Target, the molybdopterin synthase sulfur carrier subunit from a TACK group archaeon: MEVRVRAFATLSGLLGGELVVQLPEGSTVRDLLEQLASRLGRAFREAIFDEEGCLARYVKIMVNGRDIDFLSGLDTRLEDGDEVFLFPPVGGGR

Starting binder, a nanobody: EVQLVESGGGVVQPGGSLRLSCVASRIGYPIFAIAWYRQTPGNQRDWLATIFSDGSTNYADSVKGRFTVSRDNAKNTVYLQMNSLRPEDTALYYCRDPLTGYWGQGTLVTVSS

Structure prediction before any mutation:
Amino acid sequence: MEVRVRAFATLSGLLGGELVVQLPEGSTVRDLLEQLASRLGRAFREAIFDEEGCLARYVKIMVNGRDIDFLSGLDTRLEDGDEVFLFPPVGGGR
Amino acid sequence: EVQLVESGGGVVQPGGSLRLSCVASRIGYPIFAIAWYRQTPGNQRDWLATIFSDGSTNYADSVKGRFTVSRDNAKNTVYLQMNSLRPEDTALYYCRDPLTGYWGQGTLVTVSS
């Protein structure tokens, strides 16, 4: 299946705009992040995950416009054609 | 589902060394990251170190220079090499898959003379 990934702010340079990712059927948001970290390397991993390896607290992830905190979190199942948005810590401060 | 099994705990004298093992399995692909934590009675679990699938590592300041994490992907095993052990390192040691939140059962390390 295919999902479209967009990142905002500091992450957008890492993805080069929109990135199309091929995933096995039944893949989750967790599976997507693991594949992106493998493809994009250390800069992506450090932007999305904290030093312990957990999802960083300021990162927001949306699937089709809905925050995964209102779905199943990292276990949210993806479907073909889904749009996934990655927001780094809101640069609303500084 | 991830299964995590710690081993290698035991009793050791101050200044000694011990190597802990965490066998981690997820059928179909390698585990992205494994982290080590420890817990003393009455306290929360403290993060110690993390190793990622690309071999990169992060350490808590409290253990830098004394603890080293490594992995052997052929055996699906992550190691925590603990050197220059102190009585305050006495704790129950856990490995964790931080993305799933799953914990192992823990292995006890006792540092005493």

The site on the target is rich in charge. Helices supply Arg30, Asp31, Glu34, Ala37, Arg42, Arg45 and Glu46, while loops supply Leu74 and the run of Phe49, Asp50, Glu51, Glu52, Gly53 and Cys54. All structures and binding outcomes here come from computation, not experiment. Numbering is sequential along each chain, without an antibody scheme. Replacements are always in the binder, and each variant is built on the baseline, the best design so far.

The first variant combines Arg26Ser and Phe32Tyr in CDR1 with Thr50Ile in CDR2. Arg26 forms a salt bridge with target Glu34, though it lies near the like-charged target Arg30. Phe32 rests against target Glu34, Ala37, Arg45 and Phe49, and Thr50 hydrogen-bonds to the backbone of target Glu52. If I had to sum up the predicted binding briefly, it'd be much worse. No reliable pose emerges. Losing two polar links and adding a hydroxyl to a packed ring could each contribute.

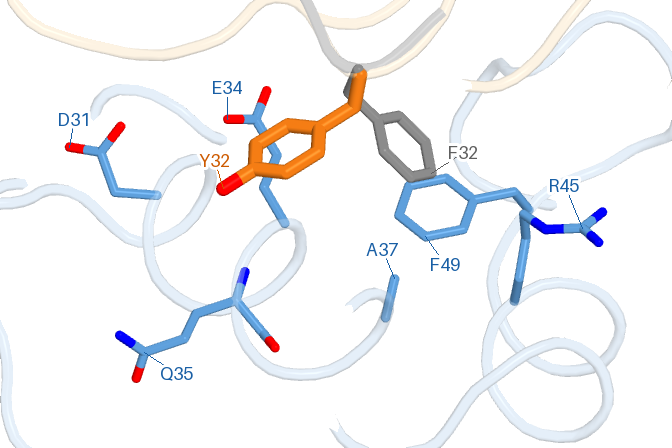
Phe32Tyr on the baseline's pose near target Glu34, Ala37, Arg45 and Phe49, with the old side chain gray, the new one orange and target residues blue. The close-ups each come from a single predicted structure, whose polar contacts are dashed; the description keeps to bonds found in a majority of the models.

Asp54Met replaces a CDR2 residue that forms a salt bridge with target Arg45. I'd call it a loser for predicted binding. The model cannot place this variant confidently, perhaps because neutral methionine cannot pair with the arginine's charge.

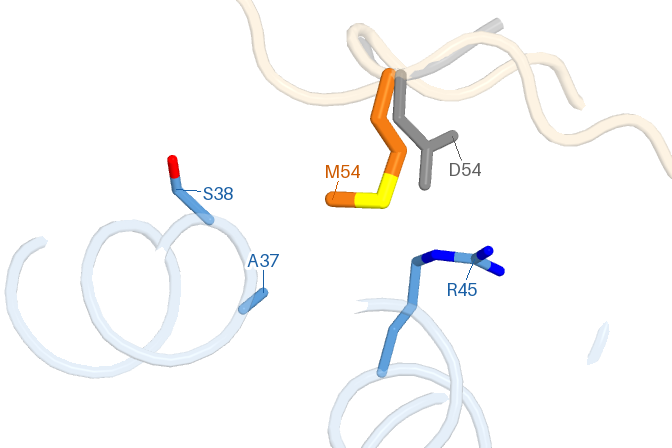
Asp54Met on the baseline's pose, near target Ala37, Ser38 and Arg45.

Next come Asp54Pro, Ser56Val and Pro98Ile. Asp54 and Ser56 both make polar bonds to target Arg45, while Pro98 in CDR3 lies against target Glu52, Gly53 and Cys54. So, this variant versus the baseline: it is predicted to bind far more weakly. Its position is uncertain. Both polar partners of the arginine are gone, and moving prolines may reshape two loops.

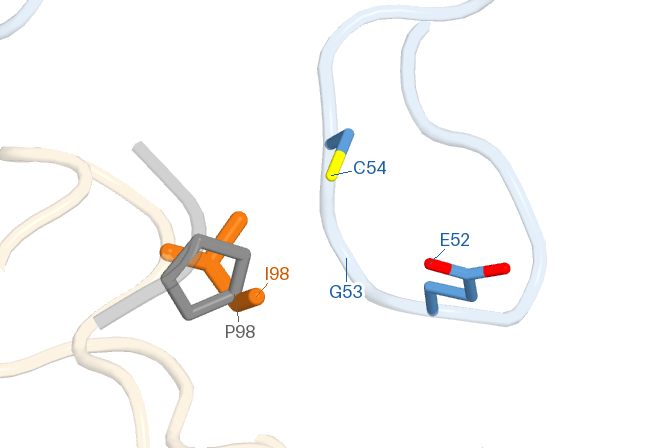
Pro98Ile on the baseline's pose, beside target Glu52, Gly53 and Cys54.

Asp54Ser puts a small hydroxyl in place of the carboxylate that pairs with target Arg45. In this variant, predicted recognition of the target is much poorer than in the baseline, with no dependable pose. Taken with the methionine result, this suggests that the starting design needs the charge here and that polarity alone is insufficient.

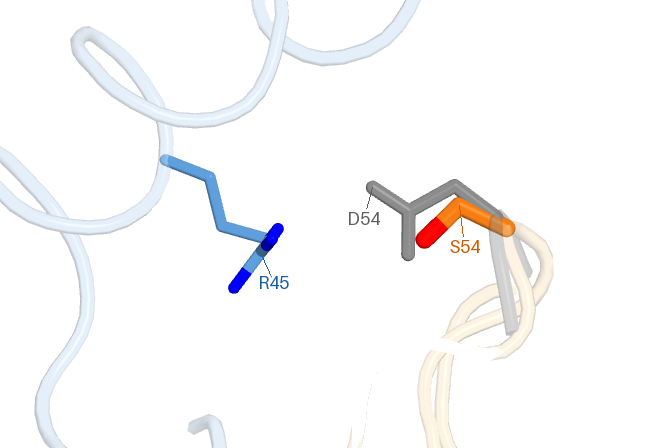
Asp54Ser on the baseline's pose, beside target Arg45.

Arg26Tyr, Thr50Arg and Ser56Trp replace residues bonded to target Glu34, Glu52 and Arg45, respectively. These replacements, when placed in the baseline, shift predicted binding very unfavorably. The complex is unresolved. Arginine might seem to suit the target's acidic loop, but it and tryptophan may need more room than these positions offer.

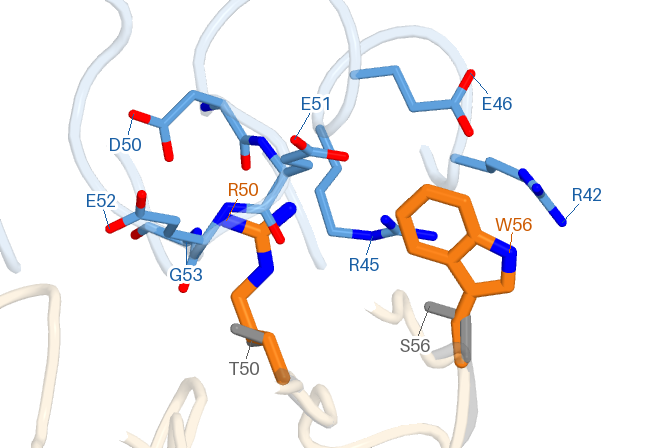
Thr50Arg and Ser56Trp on the baseline's pose, near target Arg45, Glu51 and Glu52.

Arg26Ile, Phe52Leu and Thr100Ala touch all three CDRs. Arg26 pairs with target Glu34, Phe52 leans on target Arg45 and Gly53, and Thr100 meets target Arg30. In short, the predicted result is far worse. No convincing pose is found, possibly because a charge, a flat ring and some packing disappear together.

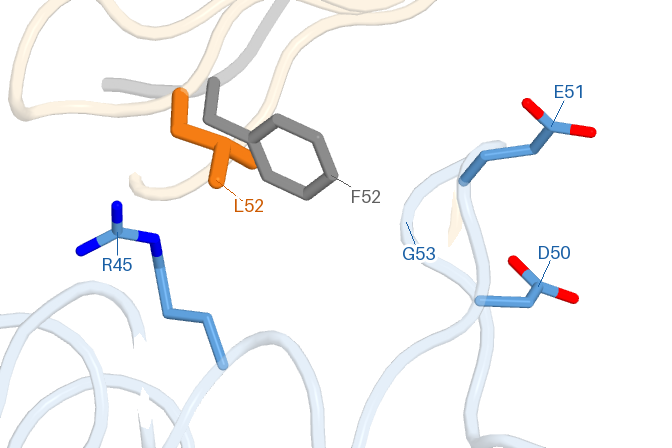
Phe52Leu near target Arg45, Glu51 and Gly53.

Another variant joins Ile31Val, Phe52Trp and Leu99Met. Ile31 has no lasting target contact, and Phe52 sits against target Arg45 and Gly53. Leu99 in CDR3 touches target Arg30, Glu34 and Phe49, and its backbone hydrogen-bonds to that arginine. I'd call this set a winner for predicted binding, and it becomes the baseline.

Trp52 keeps the old contacts and adds target Phe49, Met99 preserves those of leucine, and Val31 stays clear of the target. Binder Thr50 gains a hydrogen bond to the backbone of target Glu51 as binder Asn58 loses one, and binder Phe32 slips off target Arg45. The broader ring plausibly fills the surface better, though no replacement is tested alone.

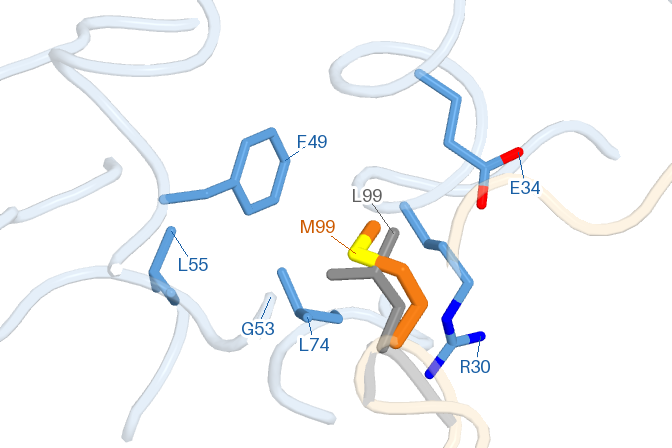
Leu99Met among target Arg30, Glu34, Phe49 and Leu74.

Now consider Arg26Ser, Asp54Ala and Ser56Glu. Arg26 still pairs with target Glu34. Asp54 only grazes target Arg45 in this baseline, while Ser56 hydrogen-bonds to it. So, variant versus baseline: the variant is expected to bind more weakly. Ser26 and Ala54 make no steady contact, but Glu56 lies along target Arg45 and forms a salt bridge with it. Binder Asn58 trades its packing on target Glu51 for a backbone hydrogen bond. The relocated acid may help preserve the pose without repaying the losses.

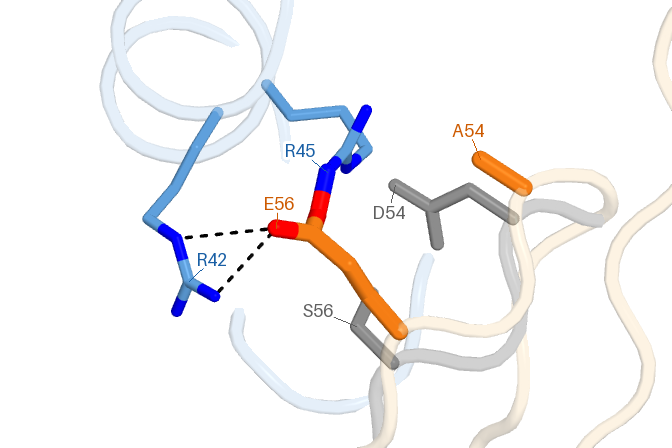
Ser56Glu and Asp54Ala near target Arg42 and Arg45.

Phe32Ile, Thr50Asp and Ser56Phe come next. Phe32 covers target Glu34, Ala37 and Phe49, Thr50 bonds to the backbone of target Glu51 and Glu52, and Ser56 bonds to target Arg45. In this variant, modelled recognition falls far below the baseline's, and no pose can be trusted. An aspartate beside two target glutamates is a likely liability, as is the missing ring at 32.

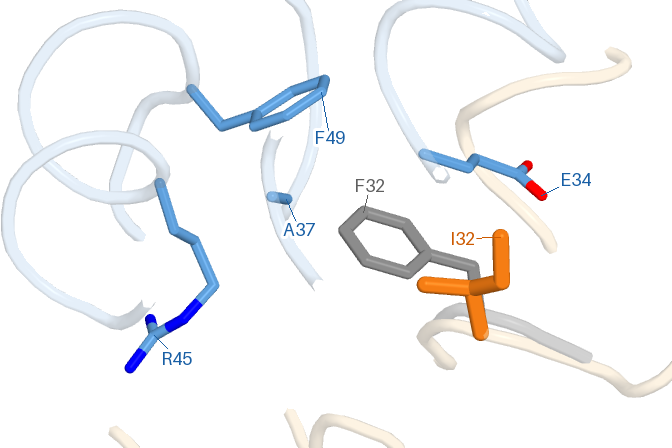
Phe32Ile on the baseline's pose, near target Glu34, Ala37, Arg45 and Phe49.

Tyr29Gly and Ile34Val in CDR1 accompany Met99Gln. Tyr29 brushes target Asp31 and Glu34, Ile34 makes no steady contact, and Met99 lies against target Arg30, Glu34 and Phe49. Placed in the baseline, the three shift predicted binding unfavorably. Gly29 and Val34 stay off the target. Gln99 keeps the backbone bond to target Arg30 and adds a bond to the backbone of target Gly53, but loses target Glu34. Binder Phe32 and Pro98 regain target Arg45 and Glu52, respectively. An amide may suit this partly hydrophobic spot less well, or glycine may loosen CDR1.

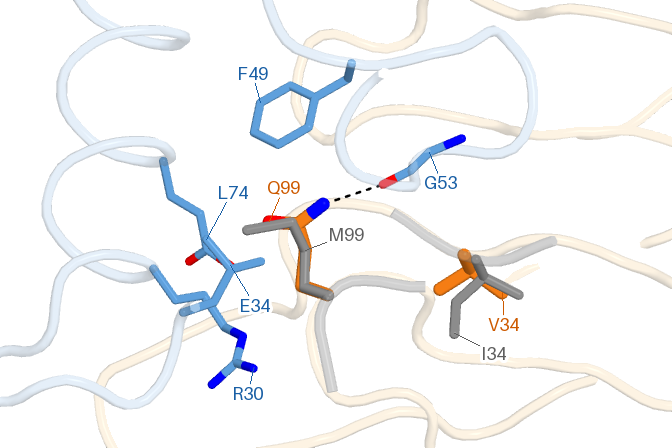
Met99Gln and Ile34Val, with target Arg30, Glu34, Phe49 and Gly53.

Asp54Val, Asn58Ser and Arg96Leu replace residues that skim target Arg45, rest on target Glu51 and skim target Cys54, respectively. Summed up, the prediction is much worse, with no settled pose. Such light contacts do not readily explain a loss this large.

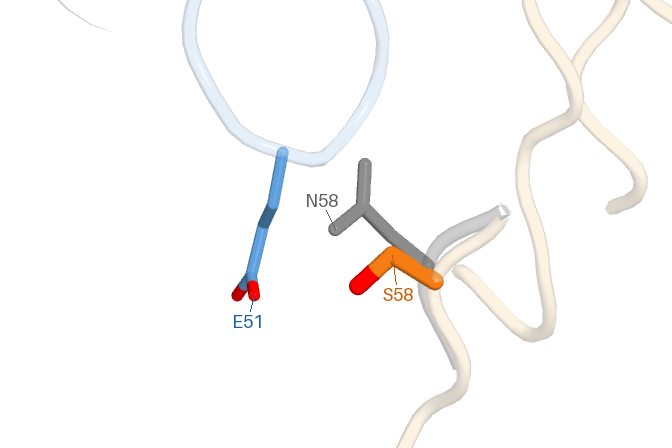
Asn58Ser on the baseline's pose, beside target Glu51.

Pro98Arg alters the CDR3 residue nestled against target Gly53 and Cys54. I'd call it a heavy loser for predicted binding. The model finds no firm placement. Despite the nearby target Glu52, a long charged chain probably fits poorly where a compact ring lies close and stiffens the loop.

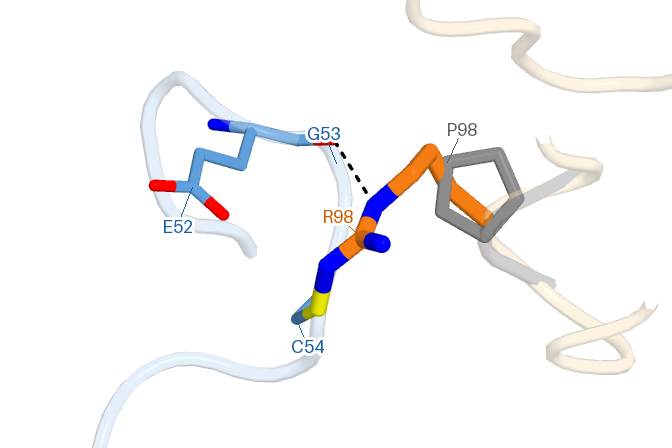
Pro98Arg near target Glu52, Gly53 and Cys54.

Ile34Val returns, now with Ser53Ile and Ser56Gly in CDR2. Of the old residues, only Ser56 steadily contacts the target, through its hydrogen bond to Arg45. So, against the baseline, this variant is predicted to bind more tightly, and all three replacements carry forward. Val34 and Ile53 make no lasting contact, and Gly56 only brushes target Arg42 and Arg45. The contacts do not explain the gain, although glycine may ease the CDR2 turn.

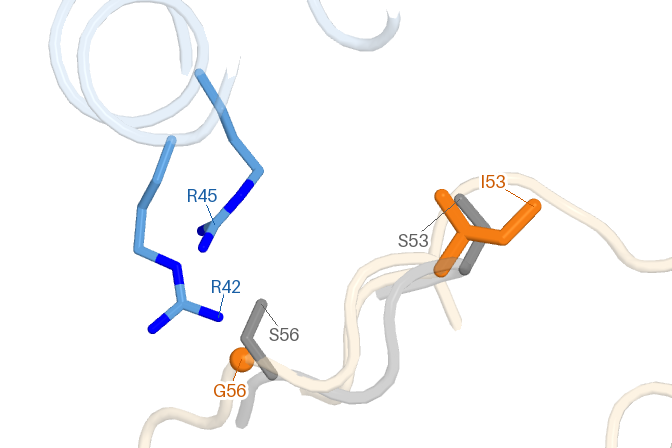
Ser56Gly and Ser53Ile, with target Arg42 and Arg45.

Asn58Lys changes a CDR2 residue resting on target Glu51. In this variant, predicted recognition is improved, making it the new baseline. Lys58 lies against the same glutamate without a salt bridge. Binder Trp52 trades target Phe49 for Glu51, and binder Phe32 and Asp54 now press against target Arg45. The lysine alone brings this gain, probably because positive charge suits the acidic loop and its neighbors settle more closely.

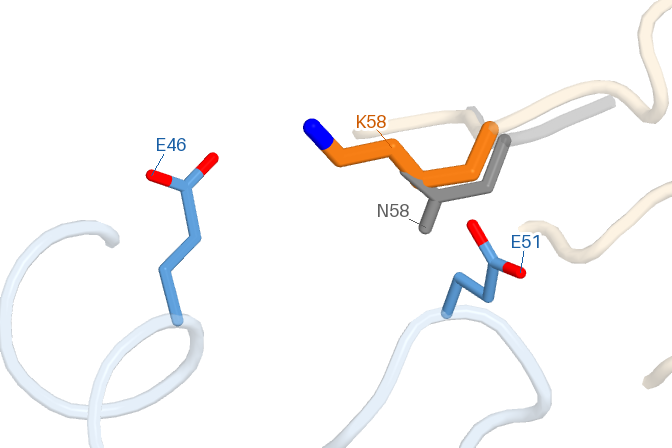
Asn58Lys near target Glu46 and Glu51.

Phe32Val, Thr50Lys and Trp52Thr follow. Phe32 spans target Glu34, Ala37, Arg45 and Phe49, Thr50 bonds to the backbone of target Glu51, and Trp52 covers target Arg45, Glu51 and Gly53. In the baseline, these replacements shift computed binding sharply for the worse. No credible pose remains. Removing both rings probably hollows out the interface, and lysine may crowd position 50.

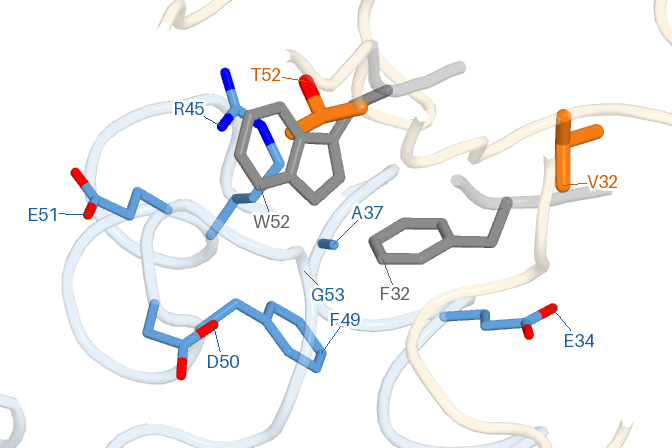
Phe32Val and Trp52Thr on the baseline's pose, near target Arg45, Phe49 and Glu51.

Another variant carries Asp54Tyr, Gly55Leu and Arg96Pro. Asp54 again forms its salt bridge with target Arg45, Gly55 grazes target Arg42, and Arg96 grazes target Glu52 and Cys54. If I had to sum up the prediction, it'd be far worse. The pose is indeterminate. The charge pair is removed, and exchanging a glycine and inserting a proline may strain both loops.

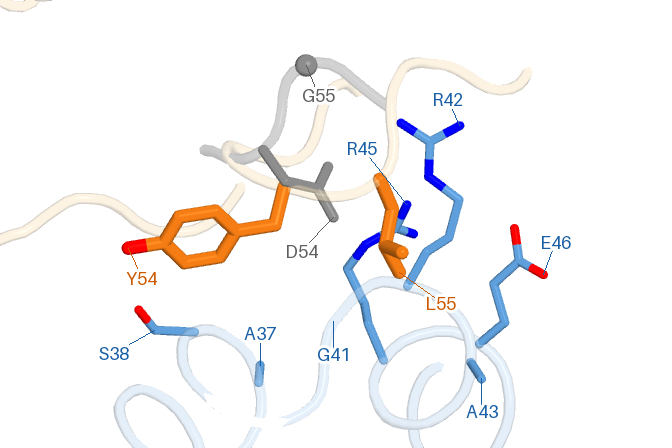
Asp54Tyr and Gly55Leu on the baseline's pose, near target Arg42, Arg45 and Glu46.

Phe32Leu, Asp54Thr and Gly55Met replace the ring over target Glu34, Ala37, Arg45 and Phe49, the acid paired with target Arg45, and the glycine near target Arg42. I'd call this set a loser by a wide predicted margin, again without a trustworthy pose. Leucine lacks the ring's flat face and threonine lacks the charge, though their effects cannot be separated.

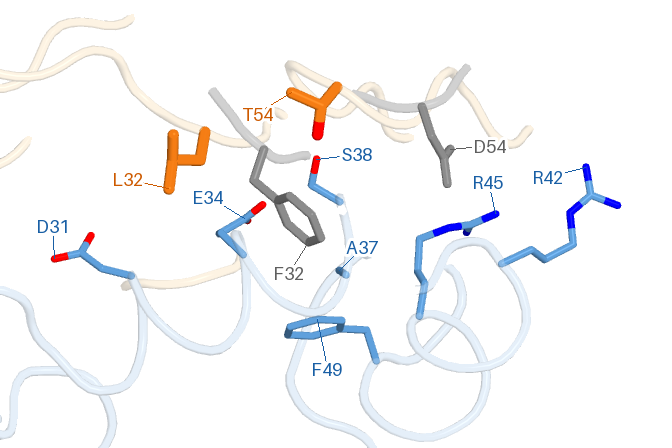
Phe32Leu and Asp54Thr on the baseline's pose, near target Glu34, Arg45 and Phe49.

The best design overall carries Ile31Val, Ile34Val, Phe52Trp, Ser53Ile, Ser56Gly, Asn58Lys and Leu99Met. It is predicted to bind far better than the start, with moderate confidence in the interface.

Its sequence is: EVQLVESGGGVVQPGGSLRLSCVASRIGYPVFAVAWYRQTPGNQRDWLATIWIDGGTKYADSVKGRFTVSRDNAKNTVYLQMNSLRPEDTALYYCRDPMTGYWGQGTLVTVSS

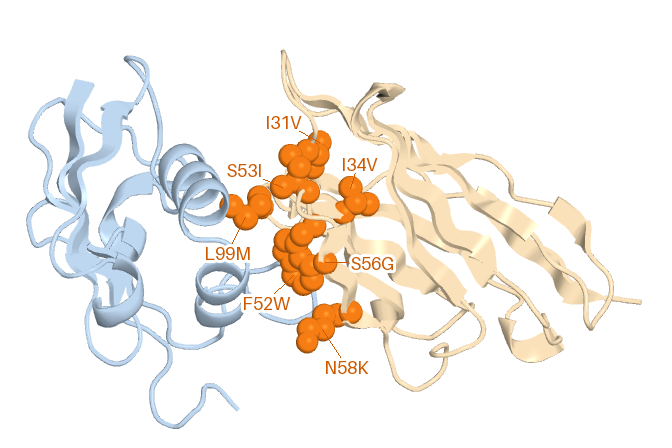
The final complex, with the target pale blue, the binder pale orange and side chains that differ from the start as orange spheres.

The predictions favor a binder that surrounds target Arg45 with aromatic rings at 32 and 52 and an aspartate at 54. Along the target's acidic loop, they favor lysine at 58, a small hydroxyl-bearing threonine at 50 and compact proline at 98, with the untested framework residues Tyr37 and Trp47 also meeting target Glu52. Near target Arg30 and Glu34, the favored design keeps Arg26, Thr100 and a hydrophobic side chain at 99 whose backbone bonds to the target arginine.

Single replacements argue against methionine or serine at 54 and arginine at 98, so positive charge is not welcome everywhere along the acidic loop. Grouped replacements more tentatively warn against shrinking either ring, removing Arg26, charging position 50 or adding bulk at 55 and 56.